Shaping a nanobody against a RelE/ParE family toxin

A lone phenylalanine is the only aromatic residue in the binding site on this target, a type II toxin-antitoxin system RelE/ParE family toxin from Gammaproteobacteria. Around it lie helices rich in aliphatic and acidic side chains, with a short strand alongside.

Target sequence: MGNQSTTIRITKTFDNTVDSAISHLALYTNEDDVIDRVIALINHFETHVLDNPYIYSRCIELTQLGVASVREFNYDGFRILYEVQKNRDDSLTIEVLLLLLQNQSIQNQLIEHCLLYK

Starting nanobody (VHH): DVQLVESGGGSVQAGGSLRLSCAASGRTKRVFTMAWFRQAPGKEREFVVAIGRLSRSTSYADSVKGRFTISVDNAKDTVYLQMNSLKPEDTAVYYCAASKSLYPGYSTYEYWGLGTQVTVSS

Predicted complex (target, then binder):
Amino acid sequence: MGNQSTTIRITKTFDNTVDSAISHLALYTNEDDVIDRVIALINHFETHVLDNPYIYSRCIELTQLGVASVREFNYDGFRILYEVQKNRDDSLTIEVLLLLLQNQSIQNQLIEHCLLYK
Amino acid sequence: DVQLVESGGGSVQAGGSLRLSCAASGRTKRVFTMAWFRQAPGKEREFVVAIGRLSRSTSYADSVKGRFTISVDNAKDTVYLQMNSLKPEDTAVYYCAASKSLYPGYSTYEYWGLGTQVTVSS
């Protein structure tokens, strides 16, 4: 019986999609307000997922494409896609993959940012 | 835009401790990562440590792991570097850096301070 610890790993892809989302939304509203929303999003995500990494449902769209490992957090018109990785010492790493706006095509964003597509 | 001001540098005997501060001002809301770099005379600037301001995720250079600790006070837009068990090899100008990127350890930083001198004598 070991101590179970959970850490969050931000991916470069997630970082890119956060930057894109802020830049896009800032065209239509005050940038400081967009940043406040993103900060609130990330804080809510971390608080809940660190407490229970499996609390949120699998991403249905990815499950239908044969990728069942990706879970989805929804908040304030944003979607965060993440995976839970169990490390060799039984600790958990939450790998944060993408930020999407609710109306974005998940397929196009996965092709551009996450998936190697032939 | 974003200005970074370091403080807390000085001289100390080997084995001693120092605490550096970096205060950010200006348009700081999108500064998602803050870091410390250092440059000894005649050497290339090297990475020391970074912290994500939102996740508080940290990345340390191997040479400082276990001796240095970074922390952030988001209410003050300030990061701190607690440096313990200092060695003469830690003598350098320490620079605060900041990035709009969330990814800790990213090698390109957009904003830099002017640096603060740390001198560790044997």

All structures and outcomes here were predicted by a model, and none came from an experiment. Numbering runs sequentially along each chain and follows no antibody scheme. Each variant was made from the baseline, the best design up to that point, and compared with it.

At the start, the binder's CDR1 lay along the target's helices from D19 to D36, and CDR2 reached target I39 and I42. CDR3 covered the region around that phenylalanine, F14.

1. K29S/S101A/S107D underperformed the baseline in silico by a wide margin. In CDR1, K29 had formed a salt bridge with target D36 and rested against D32 and I35. In CDR3, S101 had hydrogen-bonded to target D15, while S107 had no stable contact. The variant could not be placed reliably on the target. It had given up both a positive charge and a hydroxyl, and the blame could not be divided among the replacements.

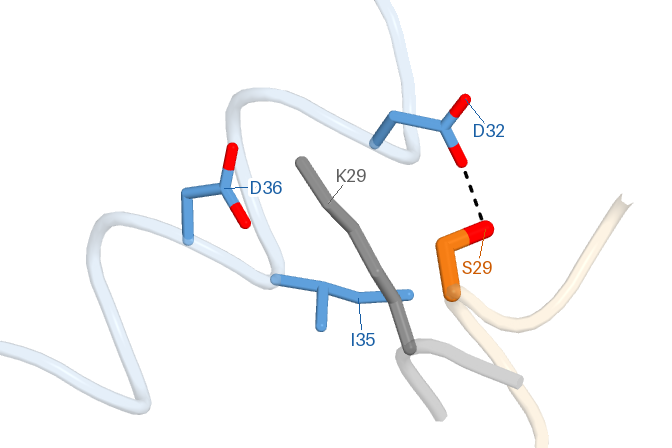
Binder replacement K29S beside target D32, I35 and D36, with the old side chain gray, the new one orange and the target's residues blue. The close-ups each come from a single predicted structure, whose polar contacts are dashed; the discussion ignores those that don't recur across predictions.

2. K29I underperformed in silico, and its pose was uncertain. Isoleucine offered hydrocarbon that might suit target I35, but it could not pair with D36. Nonpolar bulk alone apparently did not substitute for lysine's reach and charge.

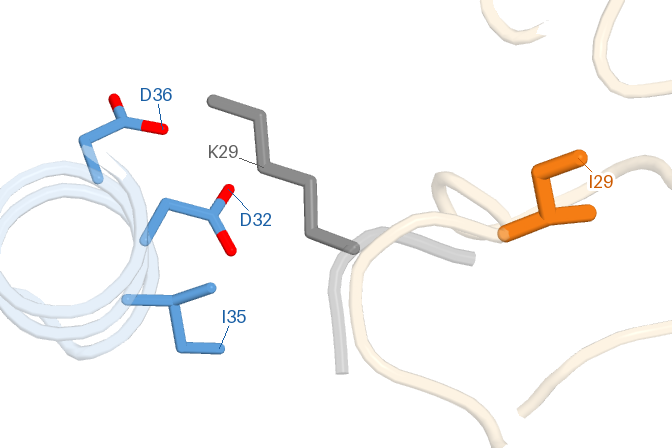
K29I near target D32, I35 and D36, with the variant laid onto the earlier design's pose.

3. With F32L, the design fell far below the baseline in silico. This CDR1 phenylalanine had lain against target I22 and I35, and the leucine variant had no dependable pose. Since both residues are hydrophobic, the ring's size or flat shape probably mattered.

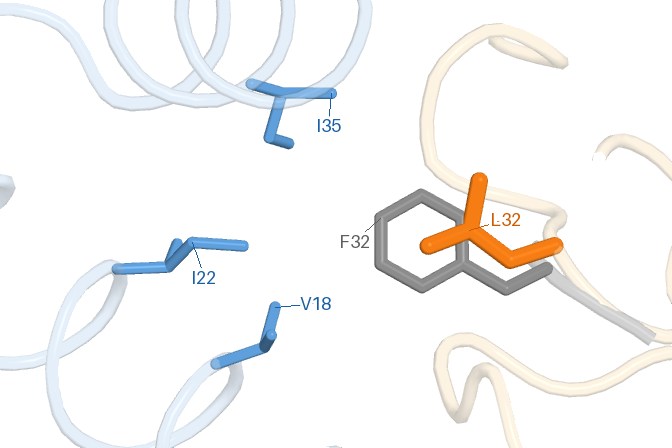
F32L with target V18, I22 and I35.

4. L102V underperformed in silico. From CDR3, leucine had reached target F14, V18 and I42. Valine kept the backbone hydrogen bond to target D15 but exchanged those nonpolar partners for I10. One carbon shorter and branched nearer the backbone, it seemed unable to fill the same patch.

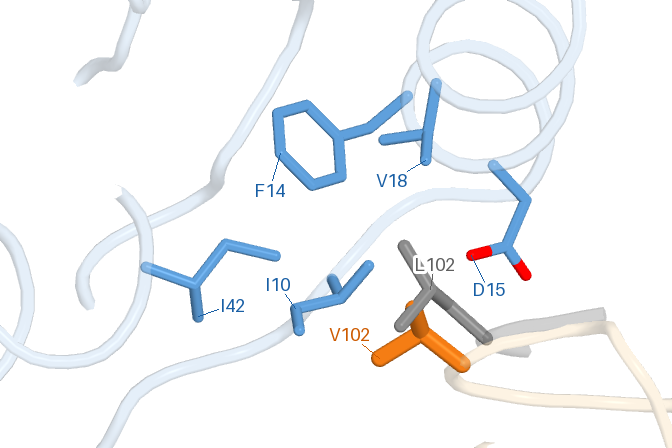
L102V among target I10, F14, D15, V18 and I42.

5. For K29P, the result was a large underperformance in silico. No trustworthy pose emerged. Proline removed the charge that had paired with target D36, and its ring may also have constrained CDR1.

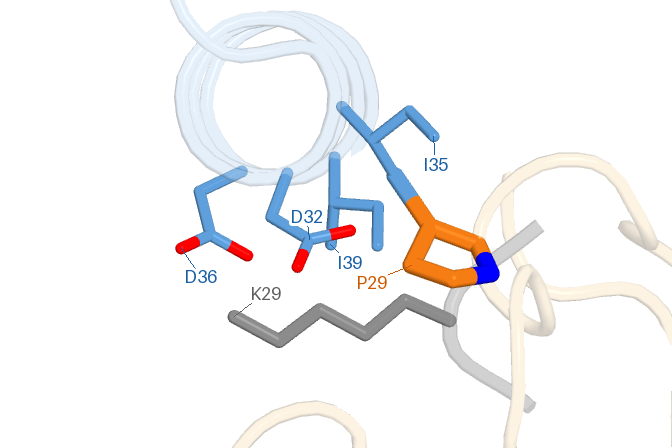
K29P near target D32, I35, D36 and I39.

6. K29S alone greatly underperformed in silico, again without a reliable pose. Serine is too short to reproduce lysine's packing on target I35 and cannot form a salt bridge with D36. This replacement was sufficient for a loss like that of variant 1, leaving the effects of S101A and S107D unknown.

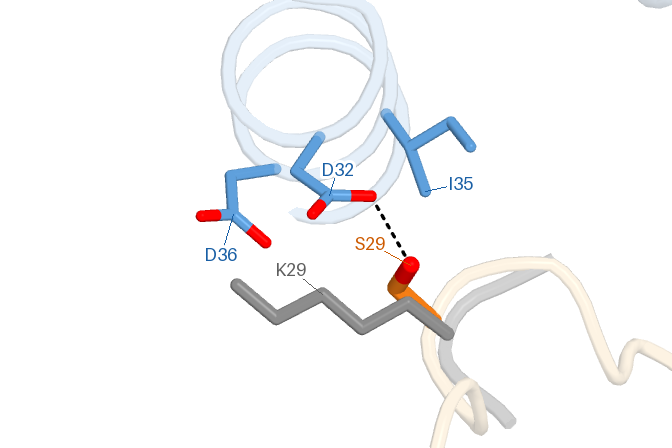
K29S with target D32, I35 and D36.

7. S57E outperformed in silico and became the baseline. In CDR2, serine had only grazed target I8, whereas glutamate hydrogen-bonded to the backbone of I10. The longer side chain plausibly helped by reaching an exposed backbone group on the strand. Target R9 next door may also have made a negative charge welcome on this otherwise acidic site.

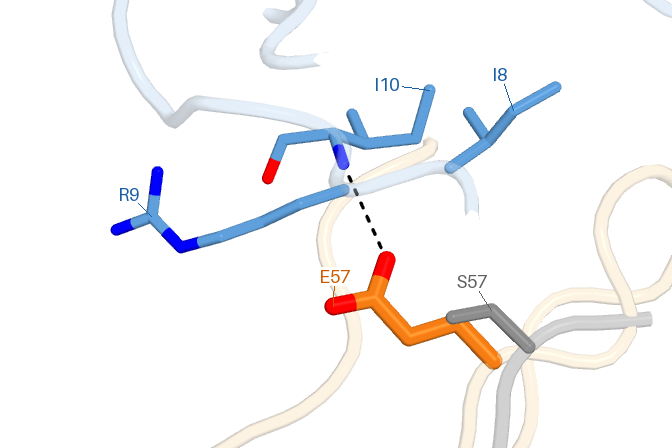
S57E beside target I8, R9 and I10.

8. R30F/S55N/E57F underperformed heavily in silico, and its placement was doubtful. R30 in CDR1 had formed salt bridges with target D19 and E31 while lying against I22 and I35. In CDR2, S55 had brushed target I10 and E46, and E57 had held the I10 backbone. Phenylalanine could supply neither the salt bridges nor that hydrogen bond, though no single replacement was isolated as the cause.

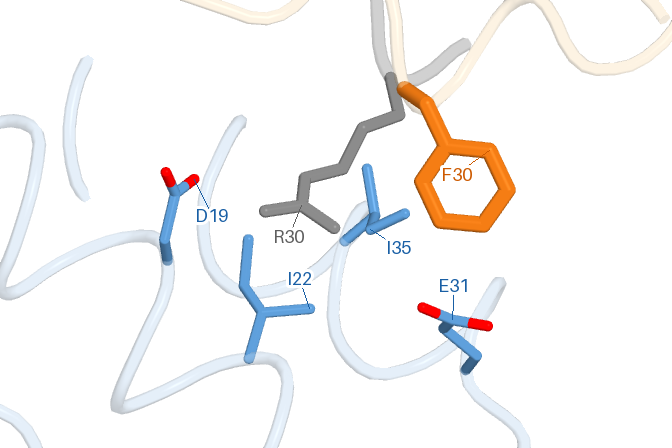
R30F amid target D19, I22, E31 and I35.

9. The combination K29R/L54F/S101V fell well short of the baseline in silico. Arginine preserved the salt bridge to target D36. In CDR2, L54 had touched target I39 and I42, but phenylalanine retained only I39. Valine at 101 lay against target D15 without serine's hydrogen bond. Contacts gained elsewhere, including binder F32 with target I22, did not compensate, and keeping the charge at 29 was not enough to protect this combination.

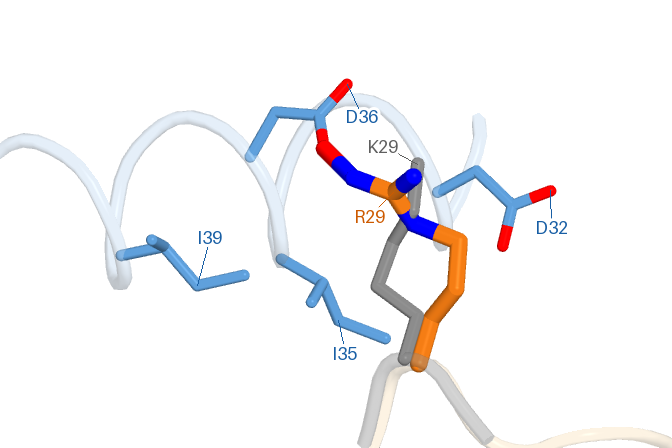
K29R near target D32, I35, D36 and I39.

10. R27H performed on a par with the baseline in silico and was not retained. This CDR1 arginine had paired with target E31 in the starting design but by now only skimmed it. Histidine made no stable contact, so there seemed to have been little to lose.

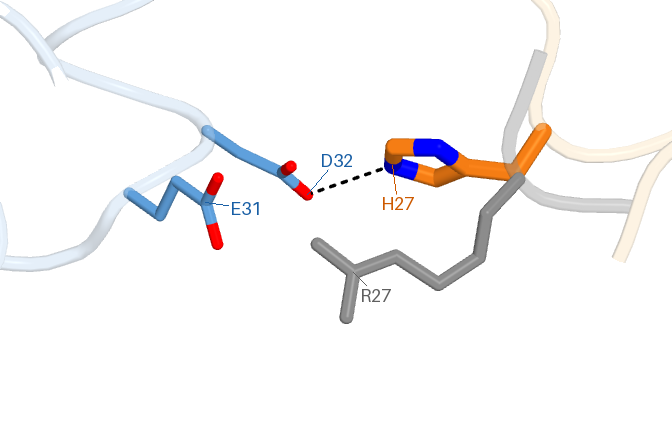
R27H with target E31 and D32.

11. R27A underperformed in silico. Like histidine, alanine lacked a lasting target contact, although binder S55 now settled against target I10. The contacts did not explain why the two replacements differed. A larger side chain at 27 may have helped support the loop.

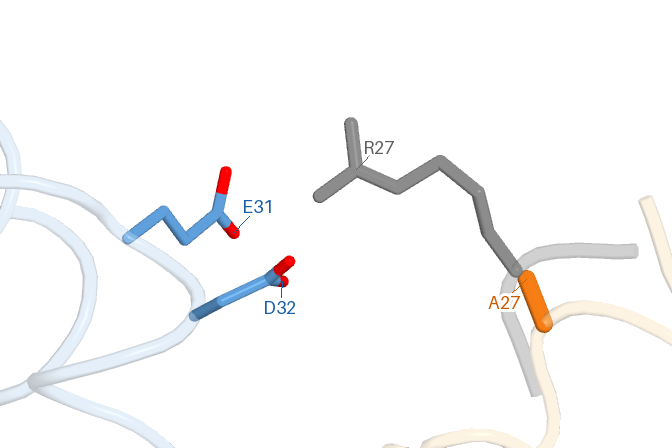
R27A with target E31 and D32.

12. With S55T, the design outperformed the baseline in silico and replaced it. Serine had been at the fringe of target I10 and E46, whereas threonine sat against both I8 and I10. Its extra methyl group probably suited these strand isoleucines, adding nonpolar contact while keeping the hydroxyl.

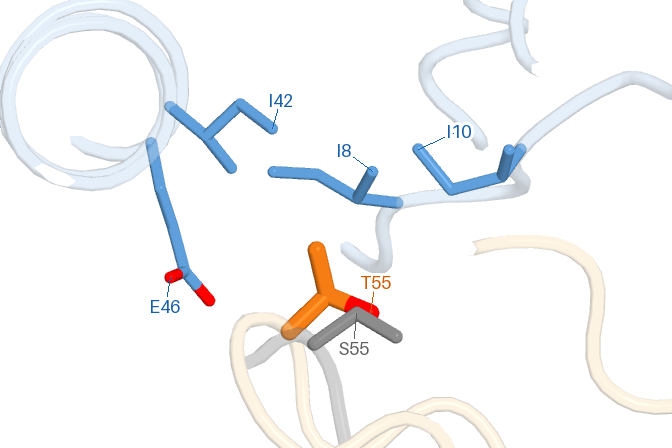
S55T among target I8, I10, I42 and E46.

13. T33I underperformed in silico. Neither side chain at this CDR1 position engaged the target consistently, and binder R27 even gained a salt bridge with target D32. The contacts therefore left the loss unexplained, and an effect within the nanobody was one possibility.

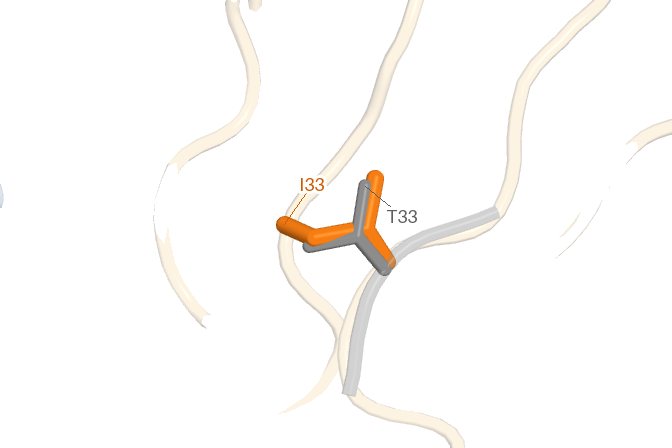
T33I, with no target residue close enough to be drawn.

14. P104L/Y106T/E110D outperformed in silico, and all three replacements entered the baseline. None of these CDR3 positions had a persistent target contact before or after. However, binder R30 regained a salt bridge with target E31, which had lapsed in the previous baseline. A change in loop shape may have adjusted how the nanobody sat, but the credit belonged to the set as a whole.

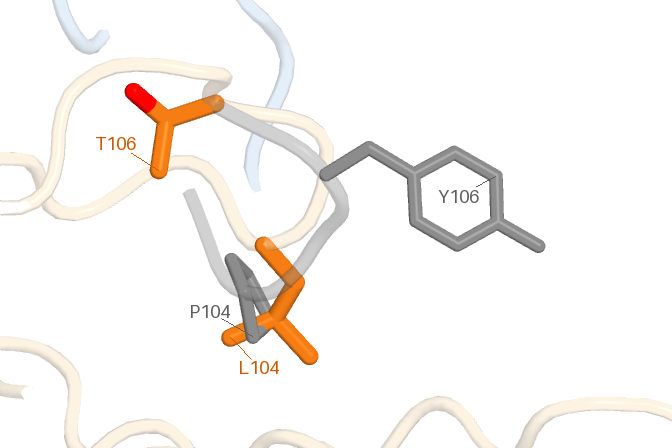
Y106T and P104L, with the old binder laid onto the new pose and no target residue close enough to be drawn.

15. L102N underperformed in silico. Asparagine stayed against target D15 and kept the backbone hydrogen bond, but lost F14, V18 and I42. Binder F32 also parted from target I39, and T55 from I10. Together with the valine result, this suggested that the patch needed both leucine's length and its nonpolar character.

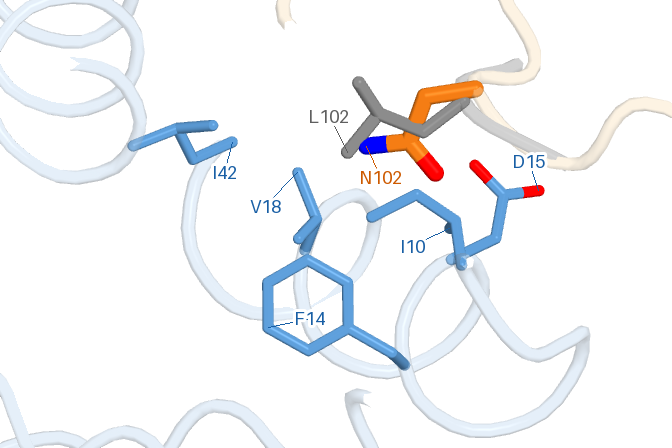
L102N among target I10, F14, D15, V18 and I42.

16. Restoring three starting residues, T55S/E57S/T106Y underperformed sharply in silico. S55 gave up the packing on target I8 and I10 and merely brushed E46. S57 lost glutamate's contact with target R9 and its hydrogen bond to I10, only grazing I8. Position 106 still had no stable contact, and the salt bridge from binder R30 to target E31 disappeared. The result agreed with the earlier CDR2 gains but did not isolate the role of 106.

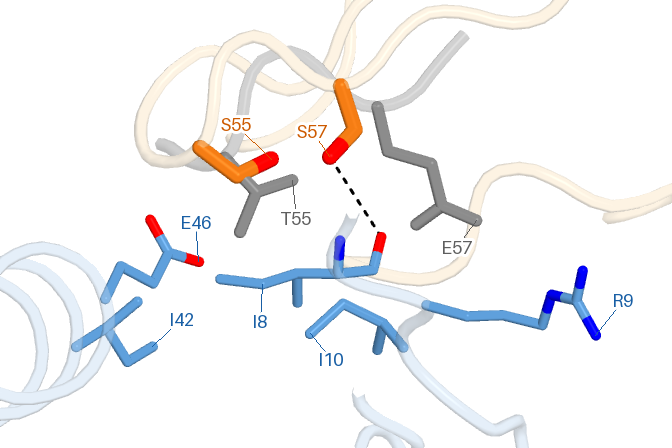
T55S and E57S beside target I8, R9, I10, I42 and E46.

17. In silico, T55P/E57L/Y103D underperformed the baseline. Proline touched target I10 and E46 but not I8, and leucine could not keep the hydrogen bond to I10. In CDR3, Y103 had covered target T11, K12 and D15, whereas aspartate touched only D15, a like charge. Binder F32 also lost target I39. Any of these changes could have contributed.

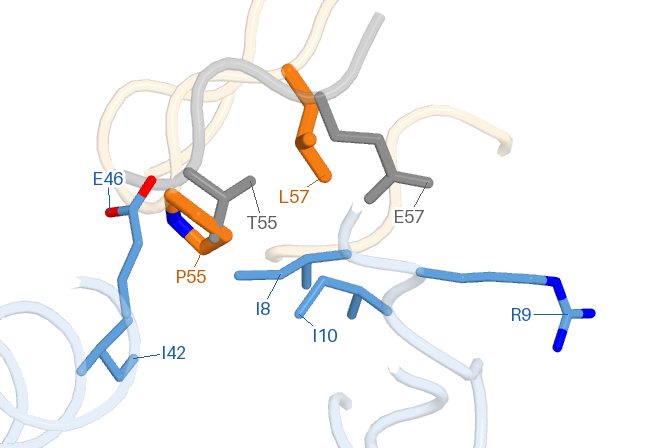
T55P and E57L beside target I8, R9, I10, I42 and E46.

18. Y103E on its own also underperformed in silico. Glutamate kept target T11, K12 and D15 as neighbours and added I10, so a wider set of contacts did not mean a better design. A carboxylate beside D15 was probably unfavorable despite the nearby K12, and it lacked the broad surface of tyrosine's ring.

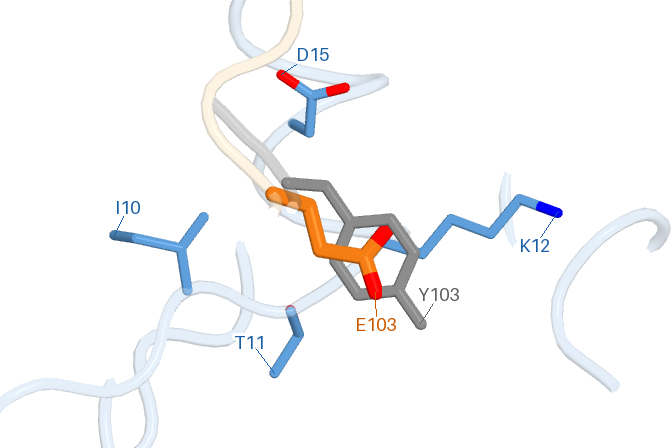
Y103E with target I10, T11, K12 and D15.

19. L54I/L102V/Y103F underperformed in silico. I54 and F103 kept their predecessors' partners. V102 held target F14 and D15 and gained I10, but again missed V18 and I42. Elsewhere, binder K29 gained target D32 and F32 gained I22 and I35, while T55 left the strand and R30 lost its salt bridge to E31. L102V was a likely contributor, having underperformed alone, so the other two replacements could not be judged.

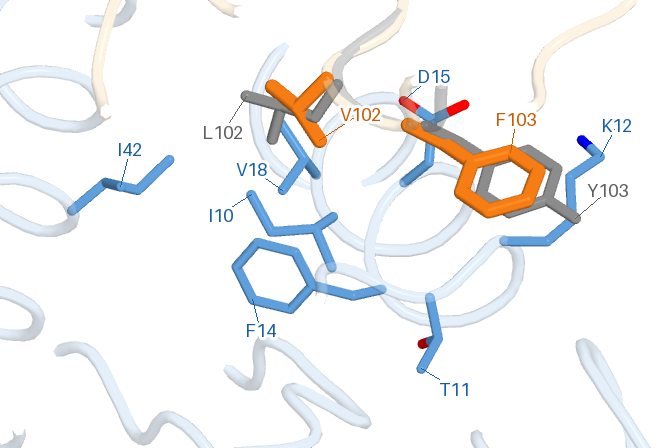
L102V and Y103F among target I10, T11, K12, F14, D15, V18 and I42.

The best design overall was variant 14, which carried S55T/S57E/P104L/Y106T/E110D. It outperformed the starting nanobody in silico by a large margin, and its interface was predicted with confidence.

Final sequence: DVQLVESGGGSVQAGGSLRLSCAASGRTKRVFTMAWFRQAPGKEREFVVAIGRLTRETSYADSVKGRFTISVDNAKDTVYLQMNSLKPEDTAVYYCAASKSLYLGTSTYDYWGLGTQVTVSS

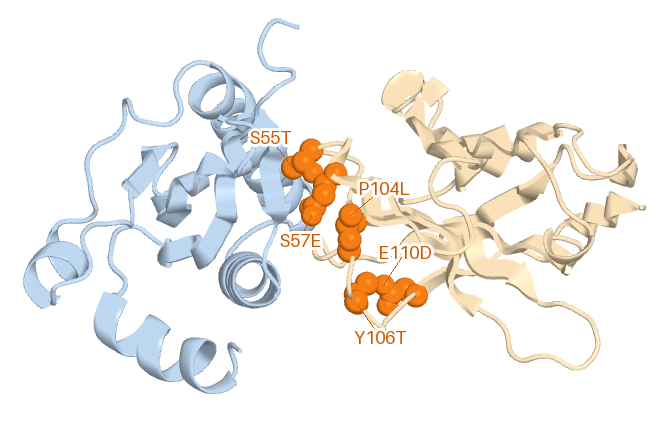
The whole final complex, with the target pale blue, the binder pale orange and the side chains that differ from the start as orange spheres.

Along the target's helices, the predictions favored long, positively charged side chains that could pair with acids while lying across isoleucines. Binder K29 did this at target D36 and I35. Binder R30 did so at D19, E31, I22 and I35, though it was never replaced alone. The nonpolar surface suited an aromatic ring at binder position 32 and a leucine at 102 that reached target F14, V18 and I42. Binder L54 completed that cover at target I39 and I42.

At the target's strand, the predictions favored threonine at binder position 55, against I8 and I10, and glutamate at 57, hydrogen-bonded to the I10 backbone. Around target D15, the best design kept a hydrogen bond from binder S101 and the ring of Y103. The three CDR3 replacements away from the interface were favored as a group. The predictions argued against an uncharged residue at 29, a smaller one at 32, a shorter or polar one at 102, an acid at 103, alanine at 27 and isoleucine at 33.